# Shaping a nanobody against a DUF1330 protein

Our target is a DUF1330 domain-containing protein from Alphaproteobacteria, and the sequence we use may be just one domain of it. The site we are looking at is mostly helical, with hydrophobic side chains flanked by charged ones.

Here is the target: MTAFYIARVDITDRETYAEYARIAPGTVIAHGGKYRVRDGRTKTLEGKENNARNVVIEFPSFAQAEAWYNSPEYQAIIPTRQEASESDHFIVEGYW

And here is the starting nanobody: EVQLVESGGGLVQAGGSLRLSCAASGSIDTILFQGWYRQAPGKQRVVVASIMSKGRILYSNSVKGRFTISRDNAKNTVYLQMNSLKPEDTAVYYCWLLISPAAFYWGQGTQVTVSS

Modelled complex:
């Protein structure tokens, strides 16, 4: 059963965030992840305006998404992301 | 292949200092990120300090002002100067090195014990 990592990121330091963003995709690919949304165009349909950077990554399973998030290589760059942004992150199981 | 060897750990009284070294050897290409993390018994690893590819340095809040990370490119060696040590700093310290997203390396660790 596929799973999705979803993040809504408010970047507060673009130069620092760019360093994180340059490295993060390779850690995702190493664990079988695929970006499906990476700061693509957003249109708010209802509710408060969403101007955050939206990220959606598909993993082959919930366990692989967890293994990626907890991996030494991803954990090493998390402090850089946290210094440069305010964000919400979660993993959700896919439907089918 | 890259090997990382930590050294400089030991037993020290609270308020003391230690300098950790991390020597890298092997086929080292462009380094993207490098730094130190630590792991206390029964705890998860915590990144302590890191150097980004453009030279920006980040410290965890618990060590800011007390620890200094530095690098000697000629020796492929990263240092962690640890001052004003506290018992809470007791852990195994590991250096790590990221050459590419698929090439992450860490050493065997060096024990740091701070007695009160």
């Amino acid at each position: 059963m596929t799973a999705f990592y979803i993040a809504r990121v408010d970047i507060t330091d673009r130069e620092t965030y760019a360093e994180y963003a340059r490295i993060a995709p390779g850690t995702v690919i190493a664990h079988g992840g695929k970006y499906r949304v990476r700061d693509g165009r957003t249109k708010t349909l209802e509710g408060k305006e969403n101007n955050a950077r939206n990220v959606v990554i598909e993993f082959p399973s919930f366990a692989q998404a967890e293994a990626w998030y907890n991996s030494p290589e991803y954990q090493a760059i998390i402090p850089t992301r946290q210094e440069a942004s305010e964000s919400d992150h979660f993993i959700v199981e896919g439907y089918w | 292949e890259v090997q990382l060897v930590e050294s400089g750990g030991g037993l020290v009284q609270a308020g003391g200092s230690l300098r950790l070294s991390c020597a890298a050897s092997g086929s080292i290409d462009t380094i993207l990120f490098q730094g130190w993390y630590r792991q206390a018994p029964g705890k998860q690893r915590v990144v302590v300090a890191s150097i980004m590819s453009k030279g920006r340095i980040l410290y965890s809040n618990s060590v800011k002002g007390r620890f200094t990370i530095s690098r000697d490119n000629a020796k492929n060696t990263v240092y962690l100067q640890m001052n004003s040590l506290k018992p809470e700093d007791t852990a195994v310290y590991y250096c790590w090195l990221l050459i590419s997203p698929a090439a992450f390396y860490w050493g065997q660790g060096t024990q740091v014990t701070v007695s009160s």

We number sequentially along each chain, without an antibody numbering scheme. Every structure and every effect on binding you will meet is a computed estimate, and none is measured.

On the target, one helical stretch presents Glu15, Thr16, Glu19, Arg22, Ile23 and Thr27, with Asp13 in a nearby loop. Another runs from Pro72 to Glu83. The nanobody meets them with all three CDR loops and part of its framework. Each trial modifies the best design so far, which we call the template.

## 1. Leu32Ile

The predicted effect of Leu32Ile on affinity is detrimental. The binder's Leu32, in CDR1, rests against the target's Ile23, but with isoleucine the complex cannot be placed reliably. Perhaps branching so near the backbone suits this loop poorly. We keep leucine.

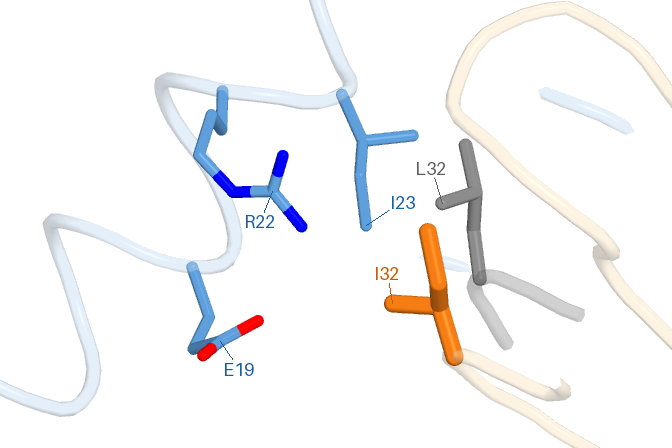
Leu32Ile near Glu19, Arg22 and Ile23, with the old side chain gray, the new one orange and the target's residues blue. Here and below, any dashes link polar atoms that lie close in one sampled model; the text goes by what most predictions agree on, which may be fewer bonds.

## 2. Leu32Phe

Leu32Phe is predicted to preserve affinity. The ring still touches the target's Ile23 and also reaches its Arg22. Among other shifts, the binder's Ser53 loses its hydrogen bond to Arg22, so gains and losses may cancel. The template stands.

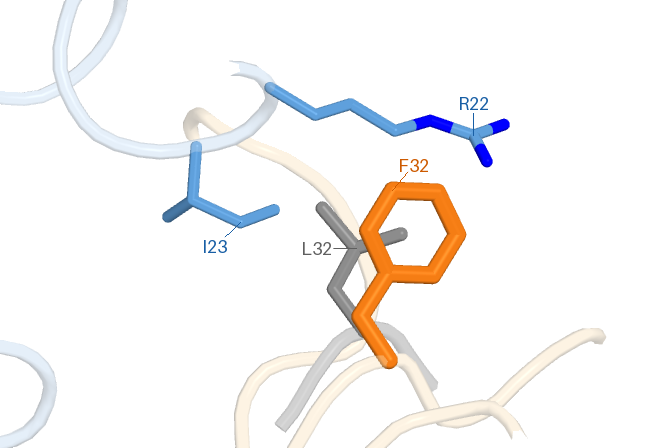
Leu32Phe beside the target's Arg22 and Ile23.

## 3. Arg56Leu

Grafting Arg56Leu onto the template leaves its modelled grip about the same. In CDR2, the binder's Arg56 makes a salt bridge to the target's Asp13 and a hydrogen bond to Thr16. Leucine only leans on Thr16. Those polar links therefore seem dispensable, perhaps because water competes for them. Arginine stays.

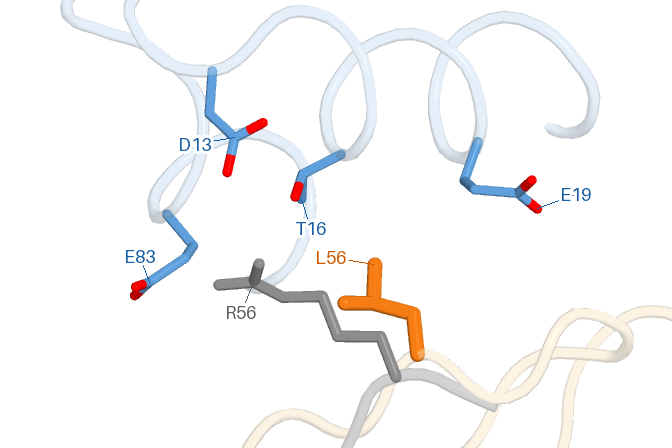
Arg56Leu with the target's Asp13, Thr16, Glu19 and Glu83.

## 4. Leu98Ile

With Leu98Ile in place, the binder is predicted to outbind the template. Both side chains reach from CDR3 to the target's Ile23. Meanwhile the binder's Met52 gains contact with Thr16, and its Lys54 loses contact with Glu19. These shifts offer no clear explanation, though isoleucine may simply fit more snugly. This becomes our template.

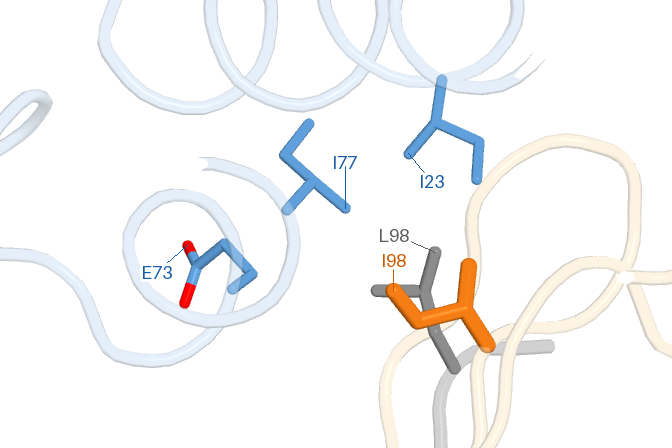
Leu98Ile among the target's Ile23, Glu73 and Ile77.

## 5. Ile98Tyr

The predicted interaction suffers with Ile98Tyr. Tyrosine still meets the target's Ile23, but the binder's framework Tyr37 loses its hydrogen bonds to the backbone of the target's Pro72 and Ala76. We can infer that the bulky ring disturbs how the surfaces seat. We keep isoleucine.

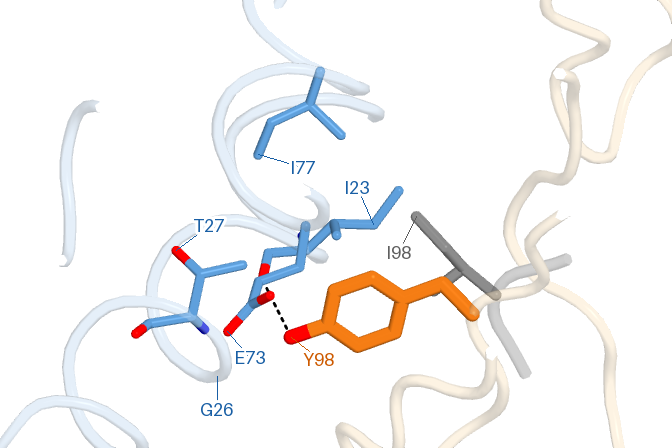
Ile98Tyr with the target's Ile23, Thr27, Glu73 and Ile77.

## 6. Leu58Ser

The expected effect of Leu58Ser on affinity is detrimental. The binder's Leu58, in CDR2, lies against the target's Thr80 and Glu83, and with serine no dependable binding arrangement emerges. A small polar group probably cannot cover the carbon atoms of those side chains. Leucine stays.

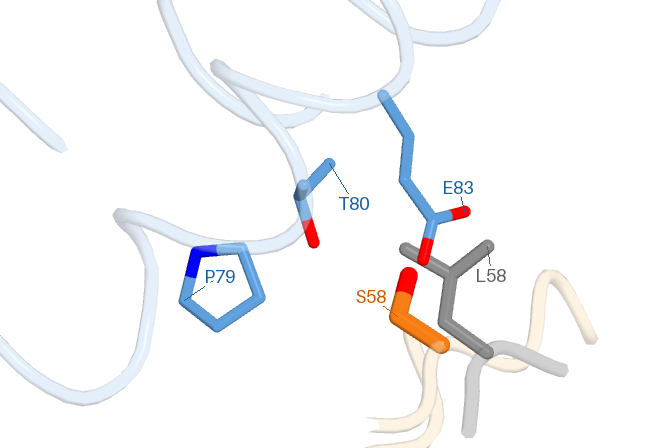
Leu58Ser near the target's Pro79, Thr80 and Glu83.

## 7. Leu58Met

Leu58Met is predicted to lower affinity. Methionine reaches the same target residues, Thr80 and Glu83, so the contacts do not explain the loss. Taken with serine, this suggests that leucine's branched shape matters along with its hydrophobicity. We keep it.

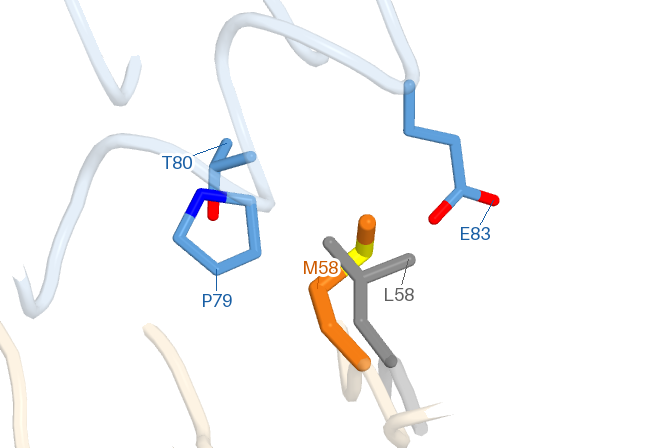
Leu58Met near the target's Pro79, Thr80 and Glu83.

## 8. Arg56Glu + Phe104Tyr

Grafting Arg56Glu + Phe104Tyr onto the template greatly loosens its predicted grip, and leaves the docking uncertain. Glutamate puts a negative charge where arginine paired with the target's Asp13. Tyrosine adds a hydroxyl to the binder's Phe104, a CDR3 ring that in this template lies on the target's Ile23, Thr27 and Glu73. Either could be responsible, and we take neither.

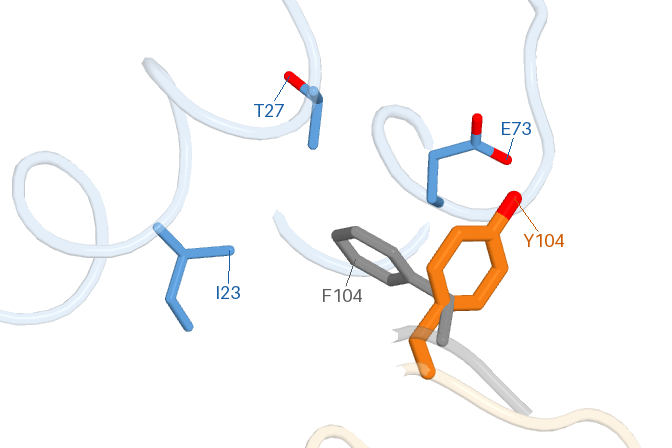
Phe104Tyr, laid onto the template's pose, with the target's Ile23, Thr27 and Glu73.

## 9. Leu32Arg + Phe104Asn

With Leu32Arg + Phe104Asn in place, the binder is expected to fall far below the template. No convincing complex appears. Both replacements remove hydrophobic partners of the target's Ile23, and the new arginine might also repel the target's Arg22. We cannot divide the blame, and we drop both.

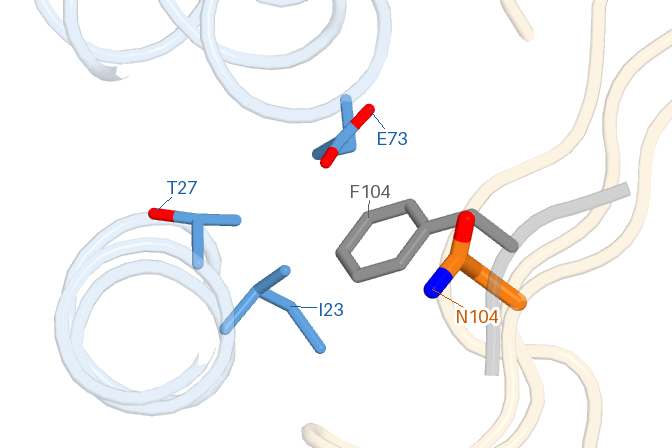
Phe104Asn with the target's Ile23, Thr27 and Glu73.

## 10. Leu32Asp

The modelled interaction is essentially unaffected by Leu32Asp. Aspartate keeps contact with the target's Ile23 and forms a salt bridge with its Arg22. That pairing may just repay the loss of hydrophobic surface. The template is unchanged.

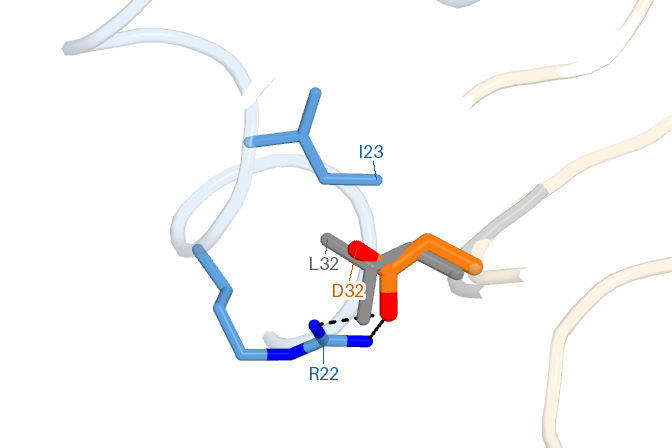
Leu32Asp beside the target's Arg22 and Ile23.

## 11. Phe33Tyr + Ala102Ser

From Phe33Tyr + Ala102Ser, we expect no real effect on affinity. The binder's Phe33, in CDR1, sits against the target's Ile23, Ile77 and Thr80. Tyrosine keeps the isoleucines and hydrogen-bonds to Thr80, while the binder's Met52 loses touch with that threonine, which may be an even trade. In CDR3, Ala102 only grazes the target's Gly26, and serine finds no lasting partner. Neither is carried forward.

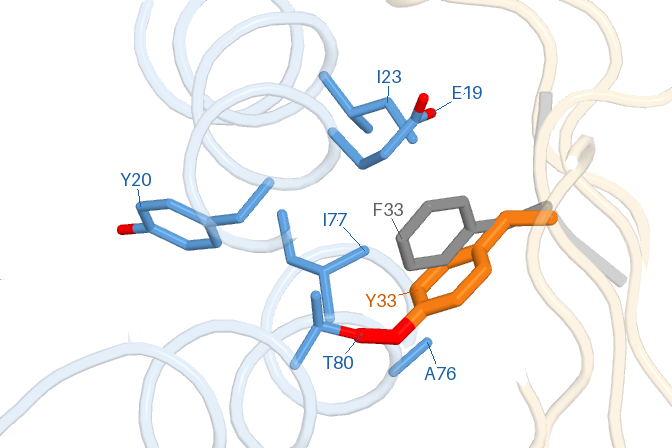
Phe33Tyr with the target's Ile23, Ile77, Thr80 and neighbouring residues.

## 12. Phe104His

Phe104His is predicted to weaken binding. The phenylalanine lies across the target's Ile23, Thr27 and Glu73, whereas the histidine variant cannot be positioned with confidence. This replacement comes alone, so we can infer that a smaller, more polar ring serves the patch less well. Phenylalanine stays.

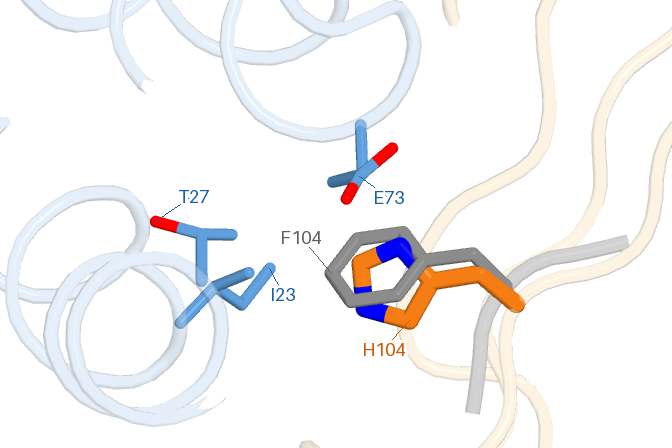
Phe104His, laid onto the template's pose, with the target's Ile23, Thr27 and Glu73.

## 13. Met52Leu

Grafting Met52Leu onto the template improves its predicted grip. This CDR2 residue gives up the target's Thr16 but still bridges Glu19 and Thr80. The binder's Ser53 gains a backbone hydrogen bond to Glu19, its Arg56 reaches Glu83, and its Phe104 touches Ala76. The more compact leucine may let the loop settle closer. We adopt it into the template.

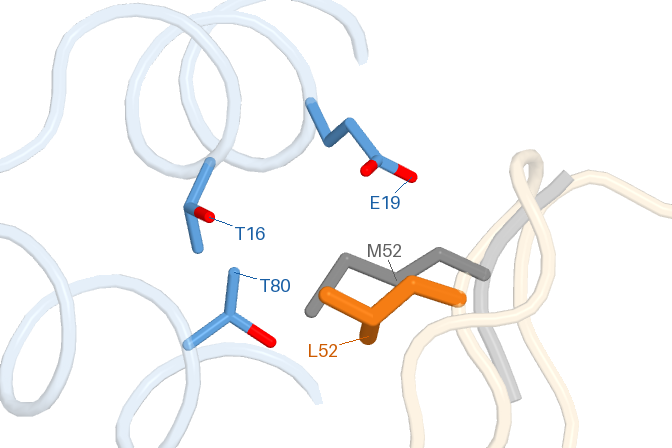
Met52Leu among the target's Thr16, Glu19 and Thr80.

## 14. Leu52His + Lys54Arg

With Leu52His + Lys54Arg in place, the binder is predicted to underperform the template by a wide margin. We get no trustworthy placement. Histidine brings polarity where leucine spanned the target's Glu19 and Thr80. Arginine keeps the charge of Lys54, which paired with the target's Glu15, but changes its shape. Their effects cannot be separated, and both are discarded.

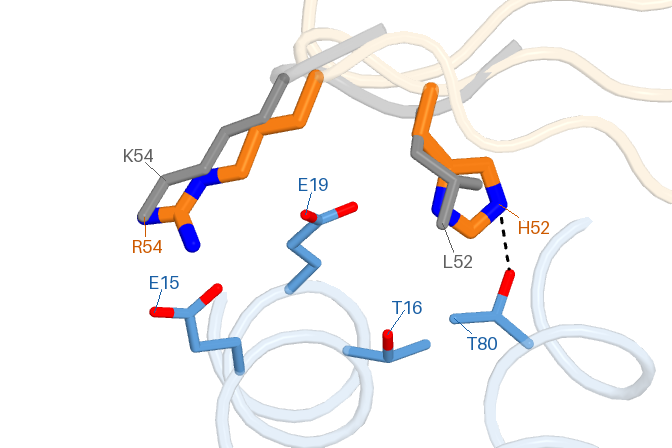
Leu52His + Lys54Arg with the target's Glu15, Thr16, Glu19 and Thr80.

## 15. Pro101Asp

The computed interaction is largely unaffected by Pro101Asp. In this template, neither proline nor aspartate at this CDR3 position holds a persistent contact with the target, which probably explains the indifference. Proline stays.

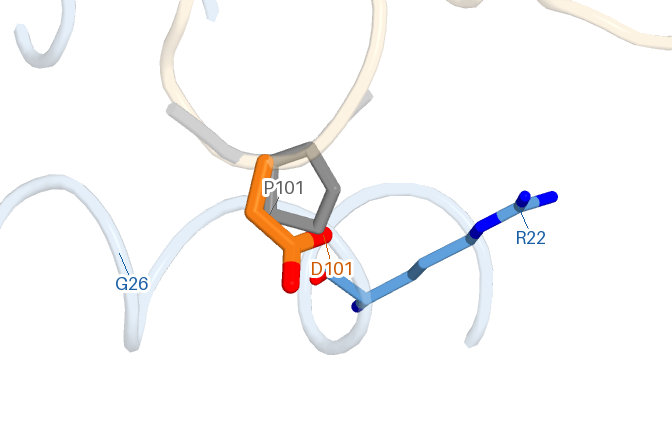
Pro101Asp with the target's Arg22 and Gly26.

## 16. Phe33Met + Arg56Lys

The predicted effect of Phe33Met + Arg56Lys on affinity is strongly beneficial. Methionine keeps the ring's target partners: Glu19, Ile23, Ile77 and Thr80. Lysine, like the template's arginine, forms salt bridges to Asp13 and Glu83 and a hydrogen bond to Thr16.

The visible changes lie elsewhere. The binder's Phe104 moves from Pro72 and Ala76 back onto Ile23 and Thr27, and its framework Trp106 gains Glu73. Perhaps the new side chains let the whole face seat better, but we cannot credit either one alone. Both enter the template.

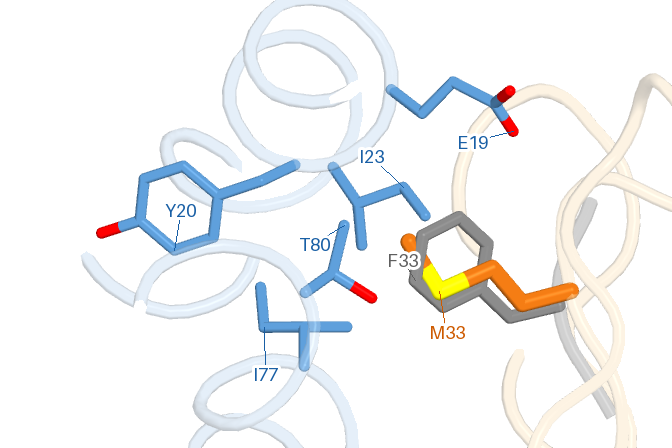
Phe33Met among the target's Glu19, Tyr20, Ile23, Ile77 and Thr80.

## 17. Leu52Val + Phe104Tyr

Leu52Val + Phe104Tyr is predicted to lower affinity sharply. The shorter valine keeps the target's Glu19 but misses Thr80, and the binder's Ser53 loses its backbone hydrogen bond. Tyrosine leaves Ile23 and Thr27 for Pro72 and Ala76, hydrogen-bonding to the backbone of Pro72, while the binder's Trp106 loses Pro72 and Glu73. The new bond apparently cannot offset so much lost packing, whichever replacement causes it. We keep the template.

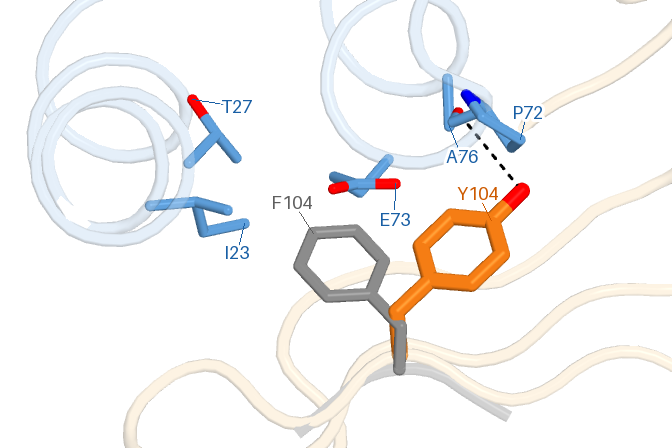
Phe104Tyr with the target's Ile23, Thr27, Pro72, Glu73 and Ala76.

## What this target wants

Our best design comes from trial 16 and carries Phe33Met + Met52Leu + Arg56Lys + Leu98Ile. It is predicted to bind far better than the starting nanobody, with a confidently modelled interface.

Here is its sequence: EVQLVESGGGLVQAGGSLRLSCAASGSIDTILMQGWYRQAPGKQRVVVASILSKGKILYSNSVKGRFTISRDNAKNTVYLQMNSLKPEDTAVYYCWLIISPAAFYWGQGTQVTVSS

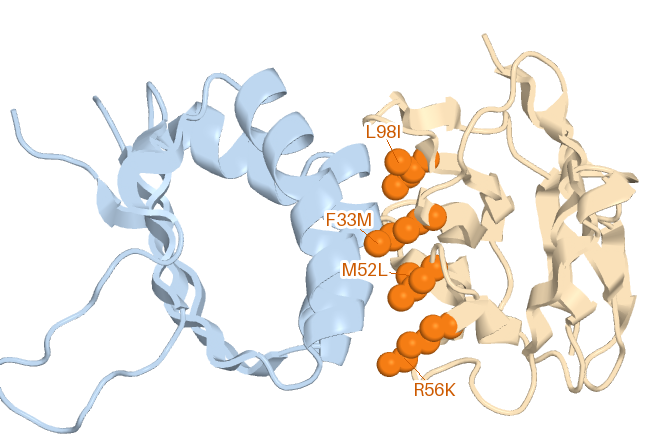
The final complex, with the target pale blue, the binder pale orange and the side chains that differ from the start as orange spheres.

The predictions favor a closely fitted hydrophobic centre. The binder's Met33, Ile98 and Phe104 gather around the target's Ile23, while Leu52 and Leu58 cover its Thr80. The binder's Arg45, Val47, Trp96 and Trp106 add support along the target's Pro72 to Pro79, though no trial varies them.

At the acidic edge, the favored design uses Lys54 for the target's Glu15, Ser53 for Glu19, and Lys56 for Asp13 and Glu83. Yet leucine is tolerated at binder position 56, so charge there seems optional. Position 32 accepts leucine, phenylalanine or aspartate, and position 101 accepts proline or aspartate.

The predictions argue against isoleucine at binder position 32, serine or methionine at 58, tyrosine at 98 and histidine at 104. They also caution against histidine or valine at 52, tyrosine or asparagine at 104, arginine at 32 or 54, and glutamate at 56, though we see these only in pairs. Above all, they favor refining the shape of the hydrophobic side chains over trading that packing for an extra polar bond.